# Reading a minibinder's interface with an anti-sigma factor antagonist

The target, an anti-sigma factor antagonist from the FCB group of bacteria: MKLNSREQNGVIVLELKGKIMGGPDATVLKEAIREHVNKNAKNVVIDLKEVDWMNSTGLGIMISCLKTVREAGGEMRLSNVTDKIKSLLTITKLITVVDAYNSTDEAVASIGKQ

The starting design, a 74-residue minibinder: SNEFDDIFDFLLALAKDLEKRFEHDEDDELRRLIREFYRAARRLAEAKEKGEENEEDLEEALRILERIIDRIAQ

Co-folded model of the target and the binder:
């Protein structure tokens, strides 16, 4: 998995590419989130446009990221979720808790709304 | 390919991952829920192995997983 980080309207956008499957992926994503949270940049959008698969470990990583962001008092959104990943989030009920958007712009715009 | 064709094995693998990932987490109730999820996922996988899988066991495992996620997102 590859990760690119950028900022949009005060929100950290993490652009992931490839598959979210294992231990190295956890370290990359966890460190990126913790780095931004430590700088008081606690709101995160995870852009899944180029993520084509996620296994059980990948889902565990996403759950851990959610916990880290929420403990910091931030909000986490998903953007550009493919049909395959959306099916996974739906069957595991994660879709009911983590707000998913068709675009990164929409996800960023949702931050701070109640 | 439908990597989700075997939801029972997926949930057991997820339960093992969460148990290891949150093993030292300070939230005692979260760890308790993860243990409950692991037991439910094991029962589901064992029932499938015997050809005795049922929707009620699957729904119980998913219900516990939802409680874990809700607690994290609070």
């Amino acid at each position: 998995m590859k990760l690119n980080s950028r900022e949009q309207n005060g929100v950290i956008v993490l652009e992931l590419k490839g598959k979210i499957m294992g231990g190295p992926d956890a370290t990359v994503l966890k460190e990126a989130i913790r780095e931004h949270v430590n700088k008081n940049a606690k709101n995160v959008v995870i852009d899944l446009k180029e993520v084509d698969w996620m296994n059980s470990t990948g889902l565990g990583i996403m759950i851990s990221c959610l916990k880290t962001v929420r403990e910091a008092g931030g909000e986490m959104r998903l953007s550009n979720v493919t049909d395959k990943i959306k099916s996974l989030l739906t069957i595991t009920k994660l879709i009911t808790v983590v707000d998913a958007y068709n675009s990164t712009d929409e996800a960023v715009a949702s931050i701070g709304k109640q | 390919s439908n990597e989700f064709d075997d939801i029972f094995d997926f949930l057991l693998a997820l339960a093992k991952d969460l148990e290891k990932r949150f093993e030292h987490d300070e939230d005692d109730e979260l760890r308790r829920l993860i243990r409950e999820f692991y037991r439910a996922a094991r029962r589901l996988a064992e029932a499938k192995e015997k050809g005795e899988e049922n929707e009620e066991d699957l729904e119980e495992a998913l219900r516990i997983l939802e409680r874990i996620i809700d607690r994290i997102a609070q």

The site spans two largely helical stretches of the target, S56 to E71 and L88 to V97, with loop residues W53 to N55 alongside. It mixes nonpolar side chains, such as L59, I63 and L94, with charged ones, such as K67 and K93. The binder meets it mainly through helices 1 and 3.

Every structure here, and every verdict on whether binding rises, falls or holds, comes from computation rather than measurement. Each mutant is made from the running best, and swaps always name binder residues.

## 1. D25E

Problem: Would D25E hurt the binder's predicted grip on the target?

Solution: Yes, it would weaken it. In a binder loop, D25 forms a salt bridge with target K67 while lying near the like-charged target E71. The longer glutamate keeps both relationships, so the contacts do not explain the loss. The starting design remains the running best.

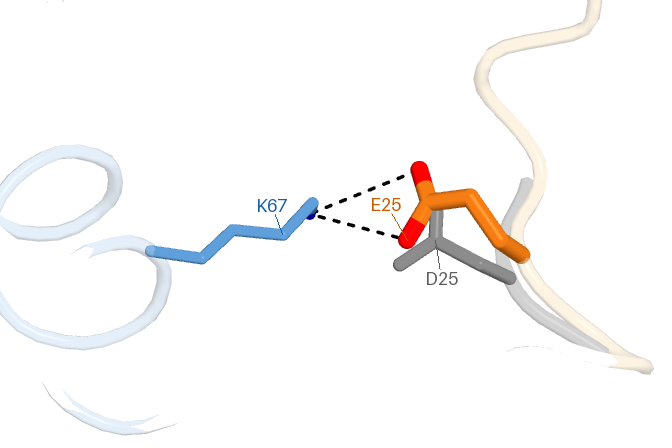
D25E beside target K67, with the old side chain in gray, the new one in orange and target residues in blue. These views use one predicted model apiece and draw its polar contacts as dashes; the discussion ignores those that don't recur across predictions.

## 2. S1D and L65V

Problem: How does the S1D, L65V mutant stack up against the running best on predicted binding?

Solution: Far behind it. The binder's first residue, previously without a steady contact, gains a salt bridge to target K84. On helix 3, valine still touches target T92 as leucine did. However, binder F10 and R21 lose their hydrogen bonds to target S56 and G60. The new bridge apparently cannot make up for a shifted fit, though neither swap can be blamed alone. Both are dropped.

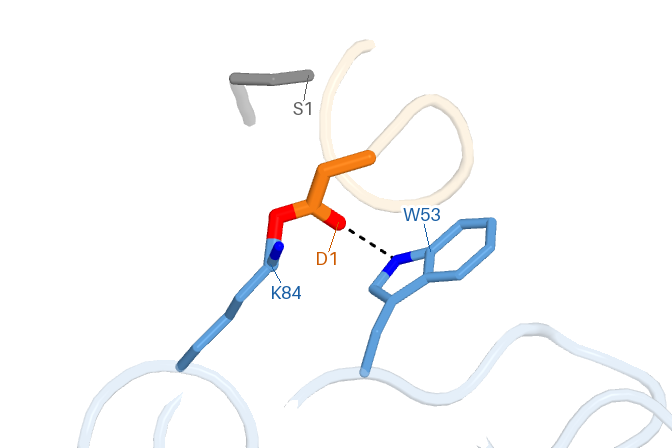
S1D near target W53 and K84, with the old binder laid onto the new pose.

## 3. E66Q

Problem: Does E66Q show enhanced predicted affinity over the running best?

Solution: Yes, enhanced. On helix 3, glutamine keeps glutamate's contact with target K93 and adds a hydrogen bond to target T96, which its amide is equipped to donate or accept. Binder F10 also reaches target T92 and binder I69 reaches target I63 and K93, while binder F4 leaves target L88. The gain may reflect this resettling as much as the new bond. E66Q is carried forward.

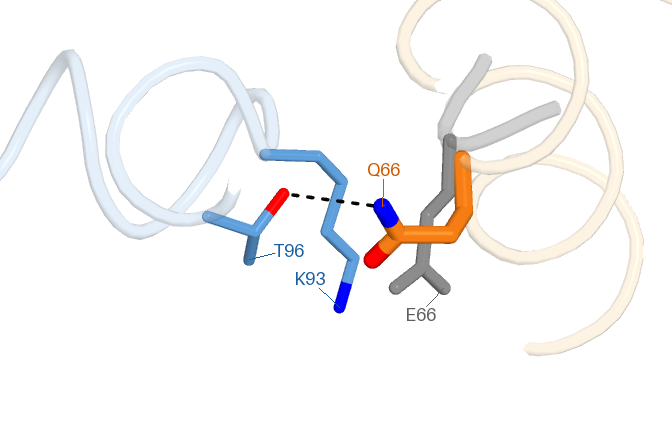
E66Q with target K93 and T96.

## 4. I69Q

Problem: Would I69Q hurt the binder's modelled hold on the target?

Solution: Yes, severely, and no reliable bound arrangement emerges. I69, on helix 3, nestles among target I63, K93, L94 and V97. An amide in this mostly greasy patch would probably give up water without finding new hydrogen-bond partners. Isoleucine stays.

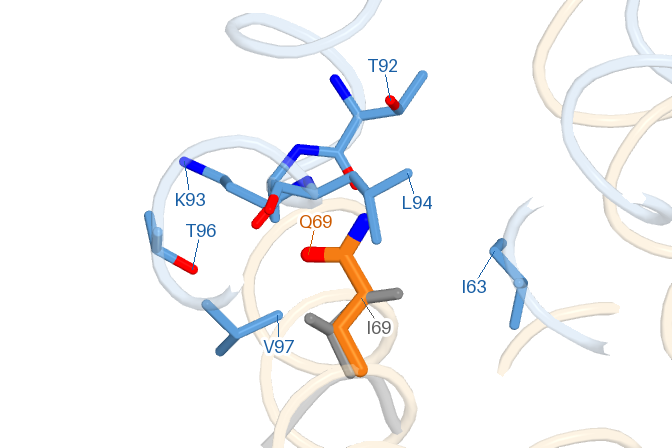
I69Q amid target I63, L94, V97 and their neighbors, with the mutant laid onto the earlier design's pose.

## 5. E26G

Problem: How does E26G compare with the running best on computed binding?

Solution: Roughly level. This binder loop position makes no lasting target contact as either residue, so removing the side chain appears to cost little. The running best is unchanged.

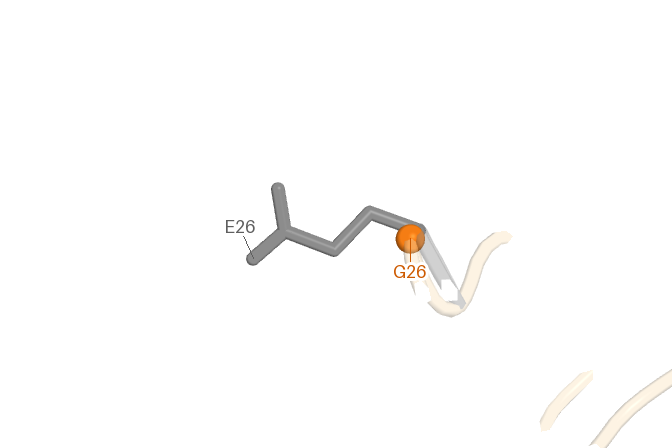
E26G, with no target residue close enough to draw.

## 6. D17E and A73E

Problem: Does the D17E, A73E mutant show enhanced predicted affinity?

Solution: No, it is greatly diminished, and the model cannot place the binder with confidence. D17, on helix 1, only grazes target S56, T57 and G60. A73, on helix 3, touches target V97 and makes a backbone hydrogen bond with target R70. A charged glutamate may fit poorly beside that valine, but the swaps are not separated. Neither is kept.

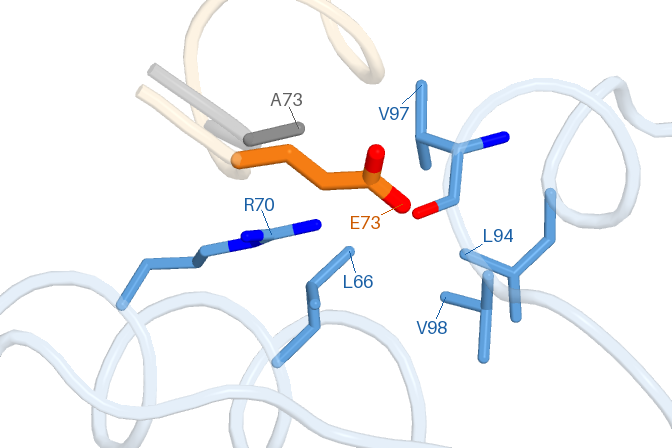
A73E near target L66, R70 and V97, with the mutant laid onto the earlier design's pose.

## 7. L14V and Q66F

Problem: Would L14V with Q66F hurt the binder's predicted grip?

Solution: Yes, greatly, leaving no trustworthy model of the complex. L14, on helix 1, leans against target L59, and valine has less reach and suits helices less well. Phenylalanine at binder position 66 cannot reproduce glutamine's hydrogen bond to target T96. Either could contribute, and both are discarded.

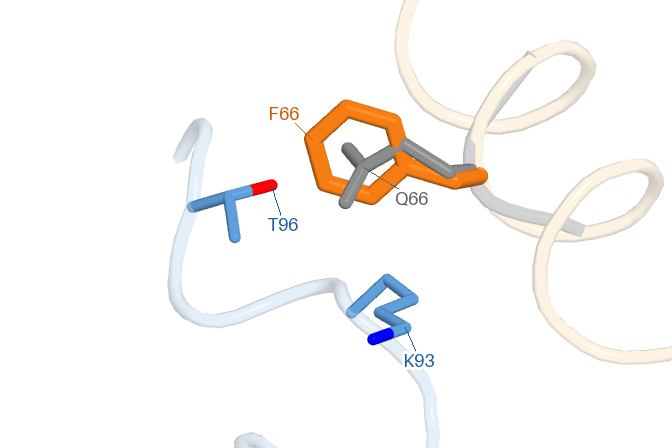
Q66F by target K93 and T96, with the mutant laid onto the earlier design's pose.

## 8. L18Q and Q66R

Problem: How does the L18Q, Q66R mutant stack up on predicted binding?

Solution: Far behind the running best, with its placement uncertain. L18Q makes polar a helix 1 side chain that covers the nonpolar target I63. Q66R puts a positive charge beside target K93, which is also positive. Both are plausible liabilities, but their shares are unknown, and neither goes forward.

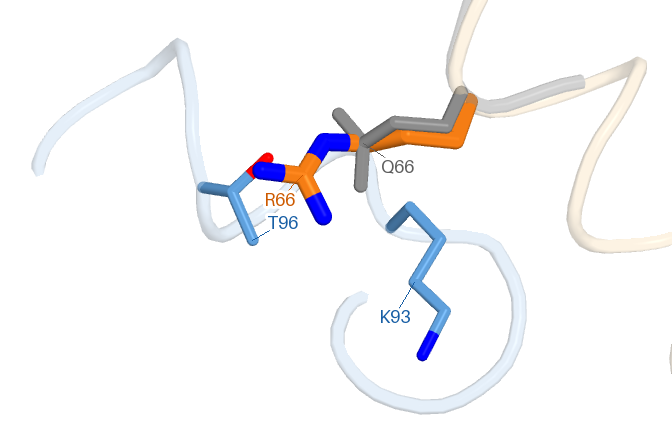
Q66R with target K93 and T96.

## 9. A13N and D70R

Problem: Does the A13N, D70R mutant show enhanced computed affinity?

Solution: Yes, enhanced. Position 13, on helix 1, merely brushes target S56 before and after. On helix 3, D70 only skims target T96 and V97, whereas arginine lies against V97, perhaps using the hydrocarbon stretch of its long side chain. Binder L14 gains contact with target S56, while binder F10, I69 and A73 lose target T92, K93 and V97 respectively. Credit belongs to the pair, and both are carried forward.

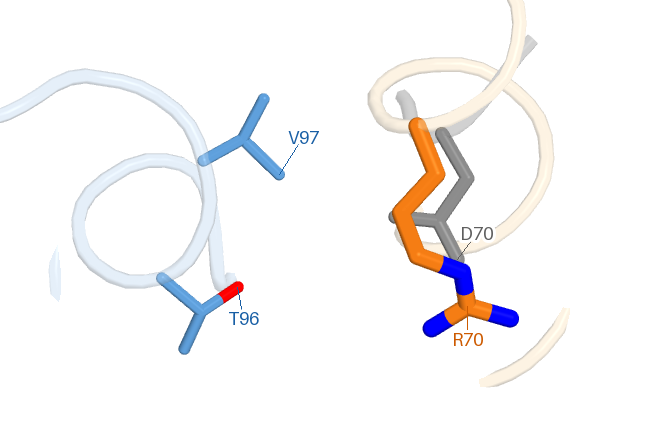
D70R with target T96 and V97.

## 10. F22W

Problem: Would F22W hurt the binder's modelled hold on the target?

Solution: Yes, by a wide margin. F22, on helix 1, rests against target I63, S64 and K67. Tryptophan keeps the latter two but loses I63. Binder L18 also loses I63, and binder R21 loses S64. Despite new contacts elsewhere, the larger ring seems to lever this part of helix 1 away. Phenylalanine stays.

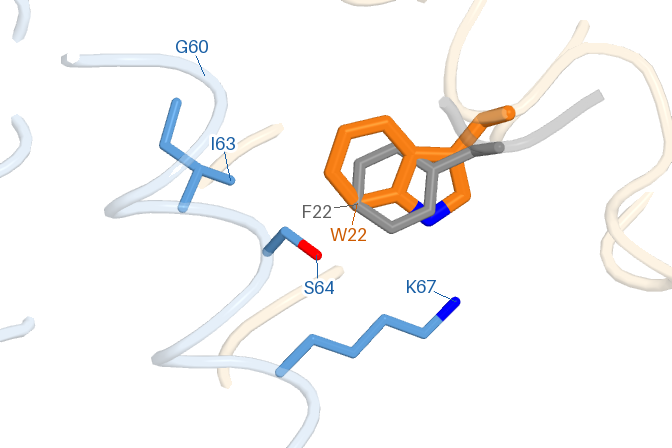
F22W with target G60, I63, S64 and K67.

## 11. F10P

Problem: How does F10P fare against the running best on predicted binding?

Solution: Far behind it, with no dependable binding position. The ring of F10 spans target N55, S56, L59 and L88. Proline removes that broad surface and lacks the backbone NH that helps hold a helix together, so both the contact and helix 1 probably suffer. The swap is rejected.

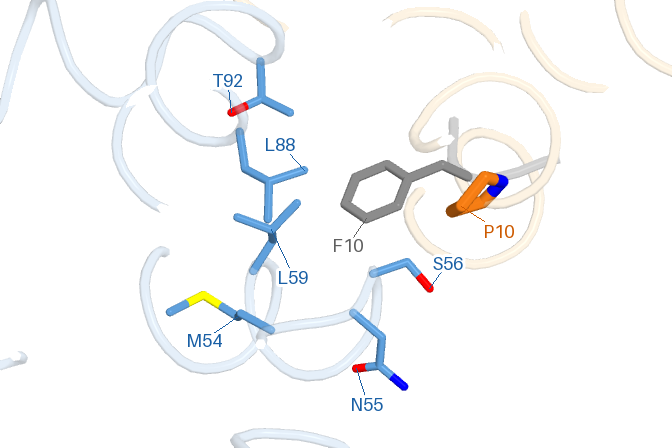
F10P with target N55, S56, L59, L88 and nearby residues.

## 12. L14I

Problem: Does L14I show enhanced predicted affinity over the running best?

Solution: No, it is sharply diminished. Isoleucine touches target S56 and L59 just as leucine does, and only binder R21's contact with target S64 disappears, which hardly explains so large a drop. Like the valine in mutant 7, isoleucine branches next to the backbone, a shape that may fit poorly here. Leucine stays.

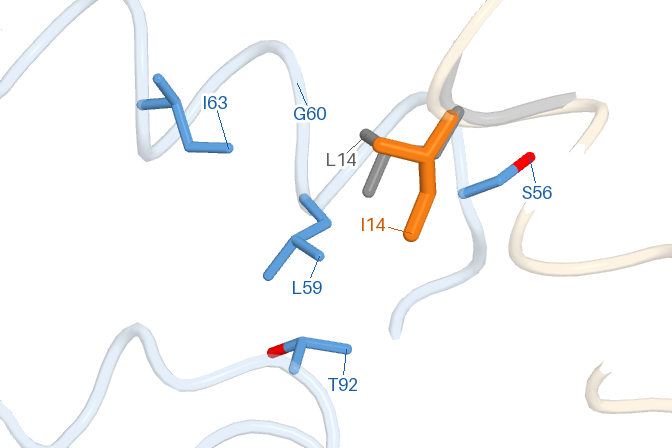
L14I with target S56, L59, G60, I63 and T92.

## 13. L18F

Problem: Would L18F hurt the binder's computed grip?

Solution: Yes, substantially. The ring retains leucine's contact with target I63, but one helical turn away, binder F22 loses target I63 and S64. New contacts from binder F10, I72 and A73 do not rescue the mutant. Phenylalanine likely crowds its neighbor out of place, and it is not kept.

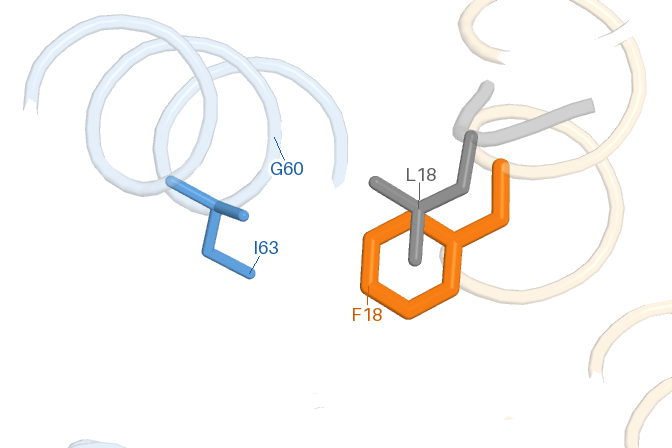
L18F with target G60 and I63.

## 14. Q66E

Problem: How does Q66E stack up against the running best on predicted binding?

Solution: Roughly level. Glutamate still touches target K93 but gives up the hydrogen bond to target T96, while binder L62 picks up target I91. This reverses the swap in mutant 3 without a clear cost, suggesting that glutamine's advantage depends on the surrounding sequence and that the bond is dispensable here. Q66 is retained.

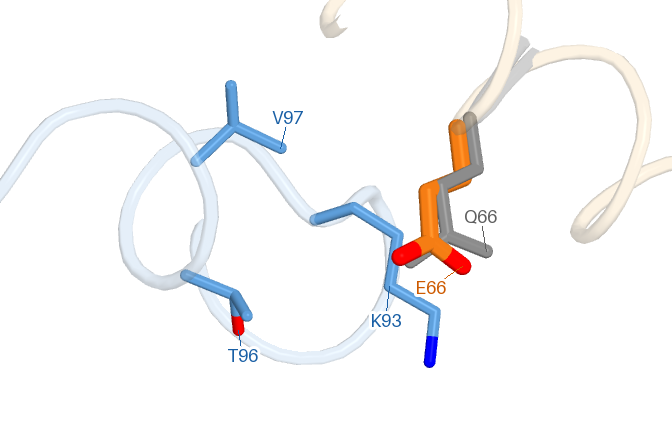
Q66E with target K93, T96 and V97.

## 15. A73P

Problem: Does A73P show enhanced modelled affinity?

Solution: No, it is much diminished. The backbone hydrogen bond to target R70 vanishes, and proline is left only grazing that residue. Contacts along helix 3 shift too: binder L65 moves from target T92 to L94, and binder Q66 bonds to the backbone of target K93. Proline probably distorts the helix end, so alanine stays.

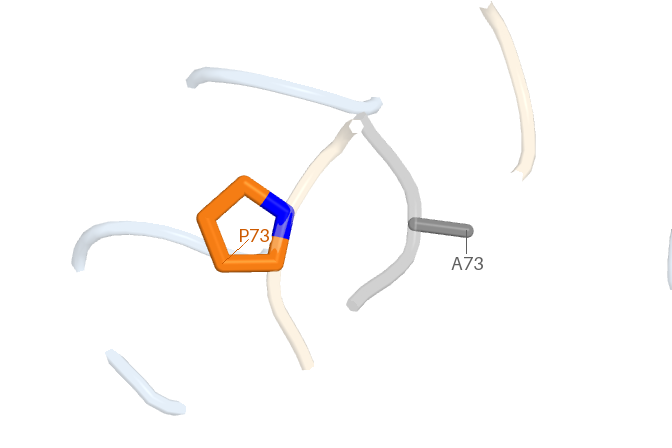
A73P, with the old binder laid onto the new pose and no target residue close enough to draw.

## 16. R70M and I72R

Problem: Would R70M with I72R hurt the binder's predicted hold?

Solution: Yes, heavily, and the model settles on no convincing complex. Methionine replaces the binder arginine that touches target V97. I72R puts a long, positive side chain where isoleucine meets target L66 and K67. Crowding or repulsion from K67 is plausible, though R70M may share the blame. Both are dropped.

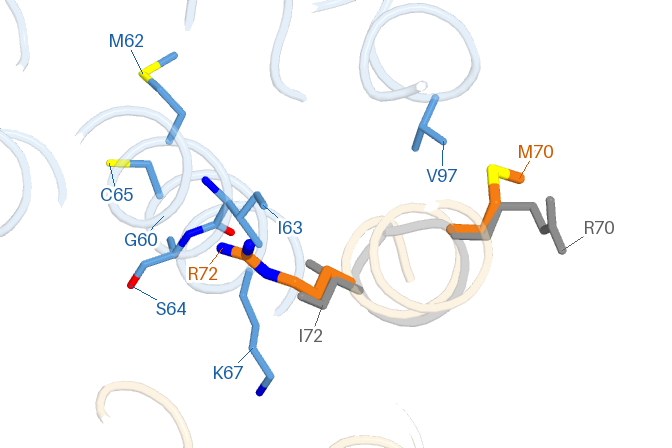
I72R and R70M with target I63, K67, V97 and neighbors, with the mutant laid onto the earlier design's pose.

## 17. I72A

Problem: How does I72A compare with the running best on predicted binding?

Solution: Ahead of it. On helix 3, alanine keeps the contact with target K67 and gives up target L66, which binder A73 now touches instead. Less bulk may let the helix end settle more comfortably against the target. I72A is carried forward.

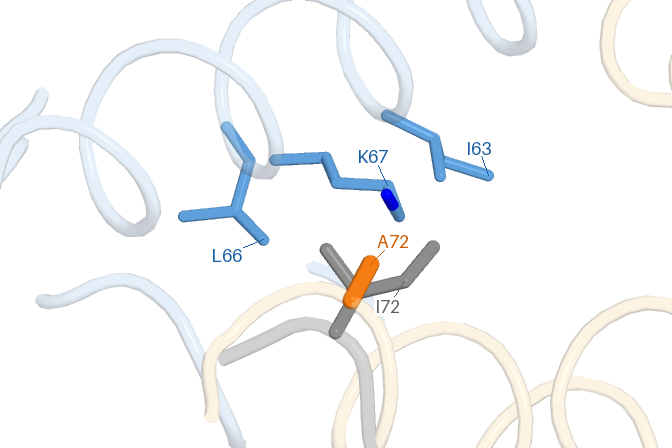
I72A with target I63, L66 and K67.

## 18. F4Q

Problem: Does F4Q show enhanced computed affinity over the running best?

Solution: No, it is comparable. In the binder's opening loop, glutamine keeps phenylalanine's contact with target W53 and adds a hydrogen bond to the backbone of target M54. The bond may simply offset the loss of the aromatic surface. F4 stays.

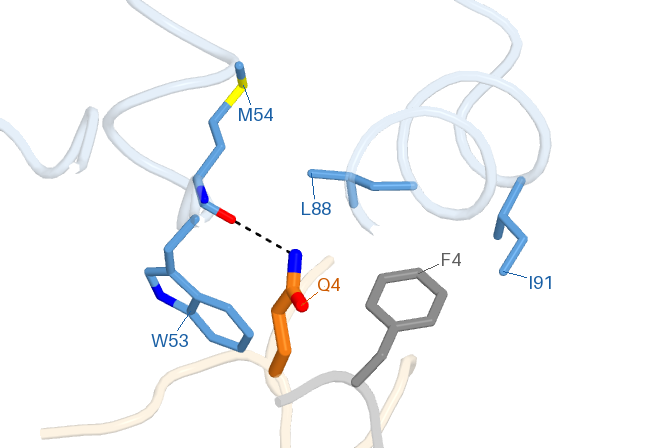
F4Q with target W53, M54, L88 and I91.

## What this target wants

The overall best is mutant 17, carrying A13N, E66Q, D70R and I72A. Its predicted binding is far better than the starting design's, and its interface is modelled with confidence.

Its sequence: SNEFDDIFDFLLNLAKDLEKRFEHDEDDELRRLIREFYRAARRLAEAKEKGEENEEDLEEALRILQRIIRRAAQ

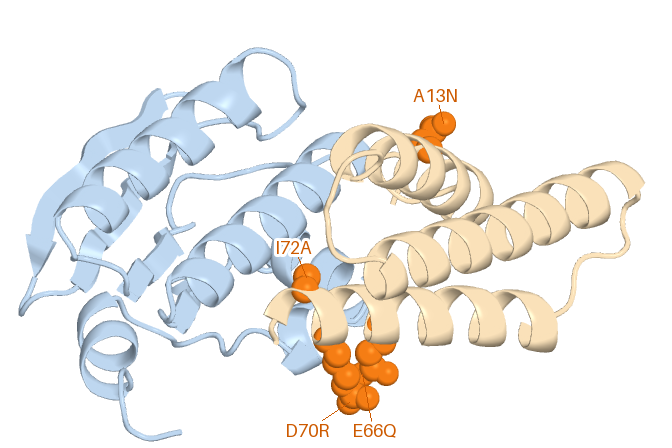
The final complex, with the target in pale blue, the binder in pale orange and side chains that differ from the start as orange spheres.

The predictions favor a closely fitted nonpolar core. On binder helix 1, that means F10 across target N55, S56, L59 and L88, L14 against target S56 and L59, and L18 and F22 over target I63. Shape matters as well as greasiness, since isoleucine at 14, phenylalanine at 18 and tryptophan at 22 all fare far worse.

On binder helix 3, they favor nonpolar I69 against target I63, L94 and V97, and small alanines at 72 and 73 by target K67, L66 and R70. Glutamine or glutamate suits binder position 66 beside target K93. Arginine at binder 70 reaches target V97, though its benefit is seen only together with N13.

At the edges, the predictions prefer aspartate to glutamate at binder 25, opposite target K67, and tolerate the swaps tried at binder 4 and 26. They argue against proline at the helical contacts, polar groups in the nonpolar core and added bulk around target I63, and they suggest that a new salt bridge or hydrogen bond counts for little unless the surrounding fit holds.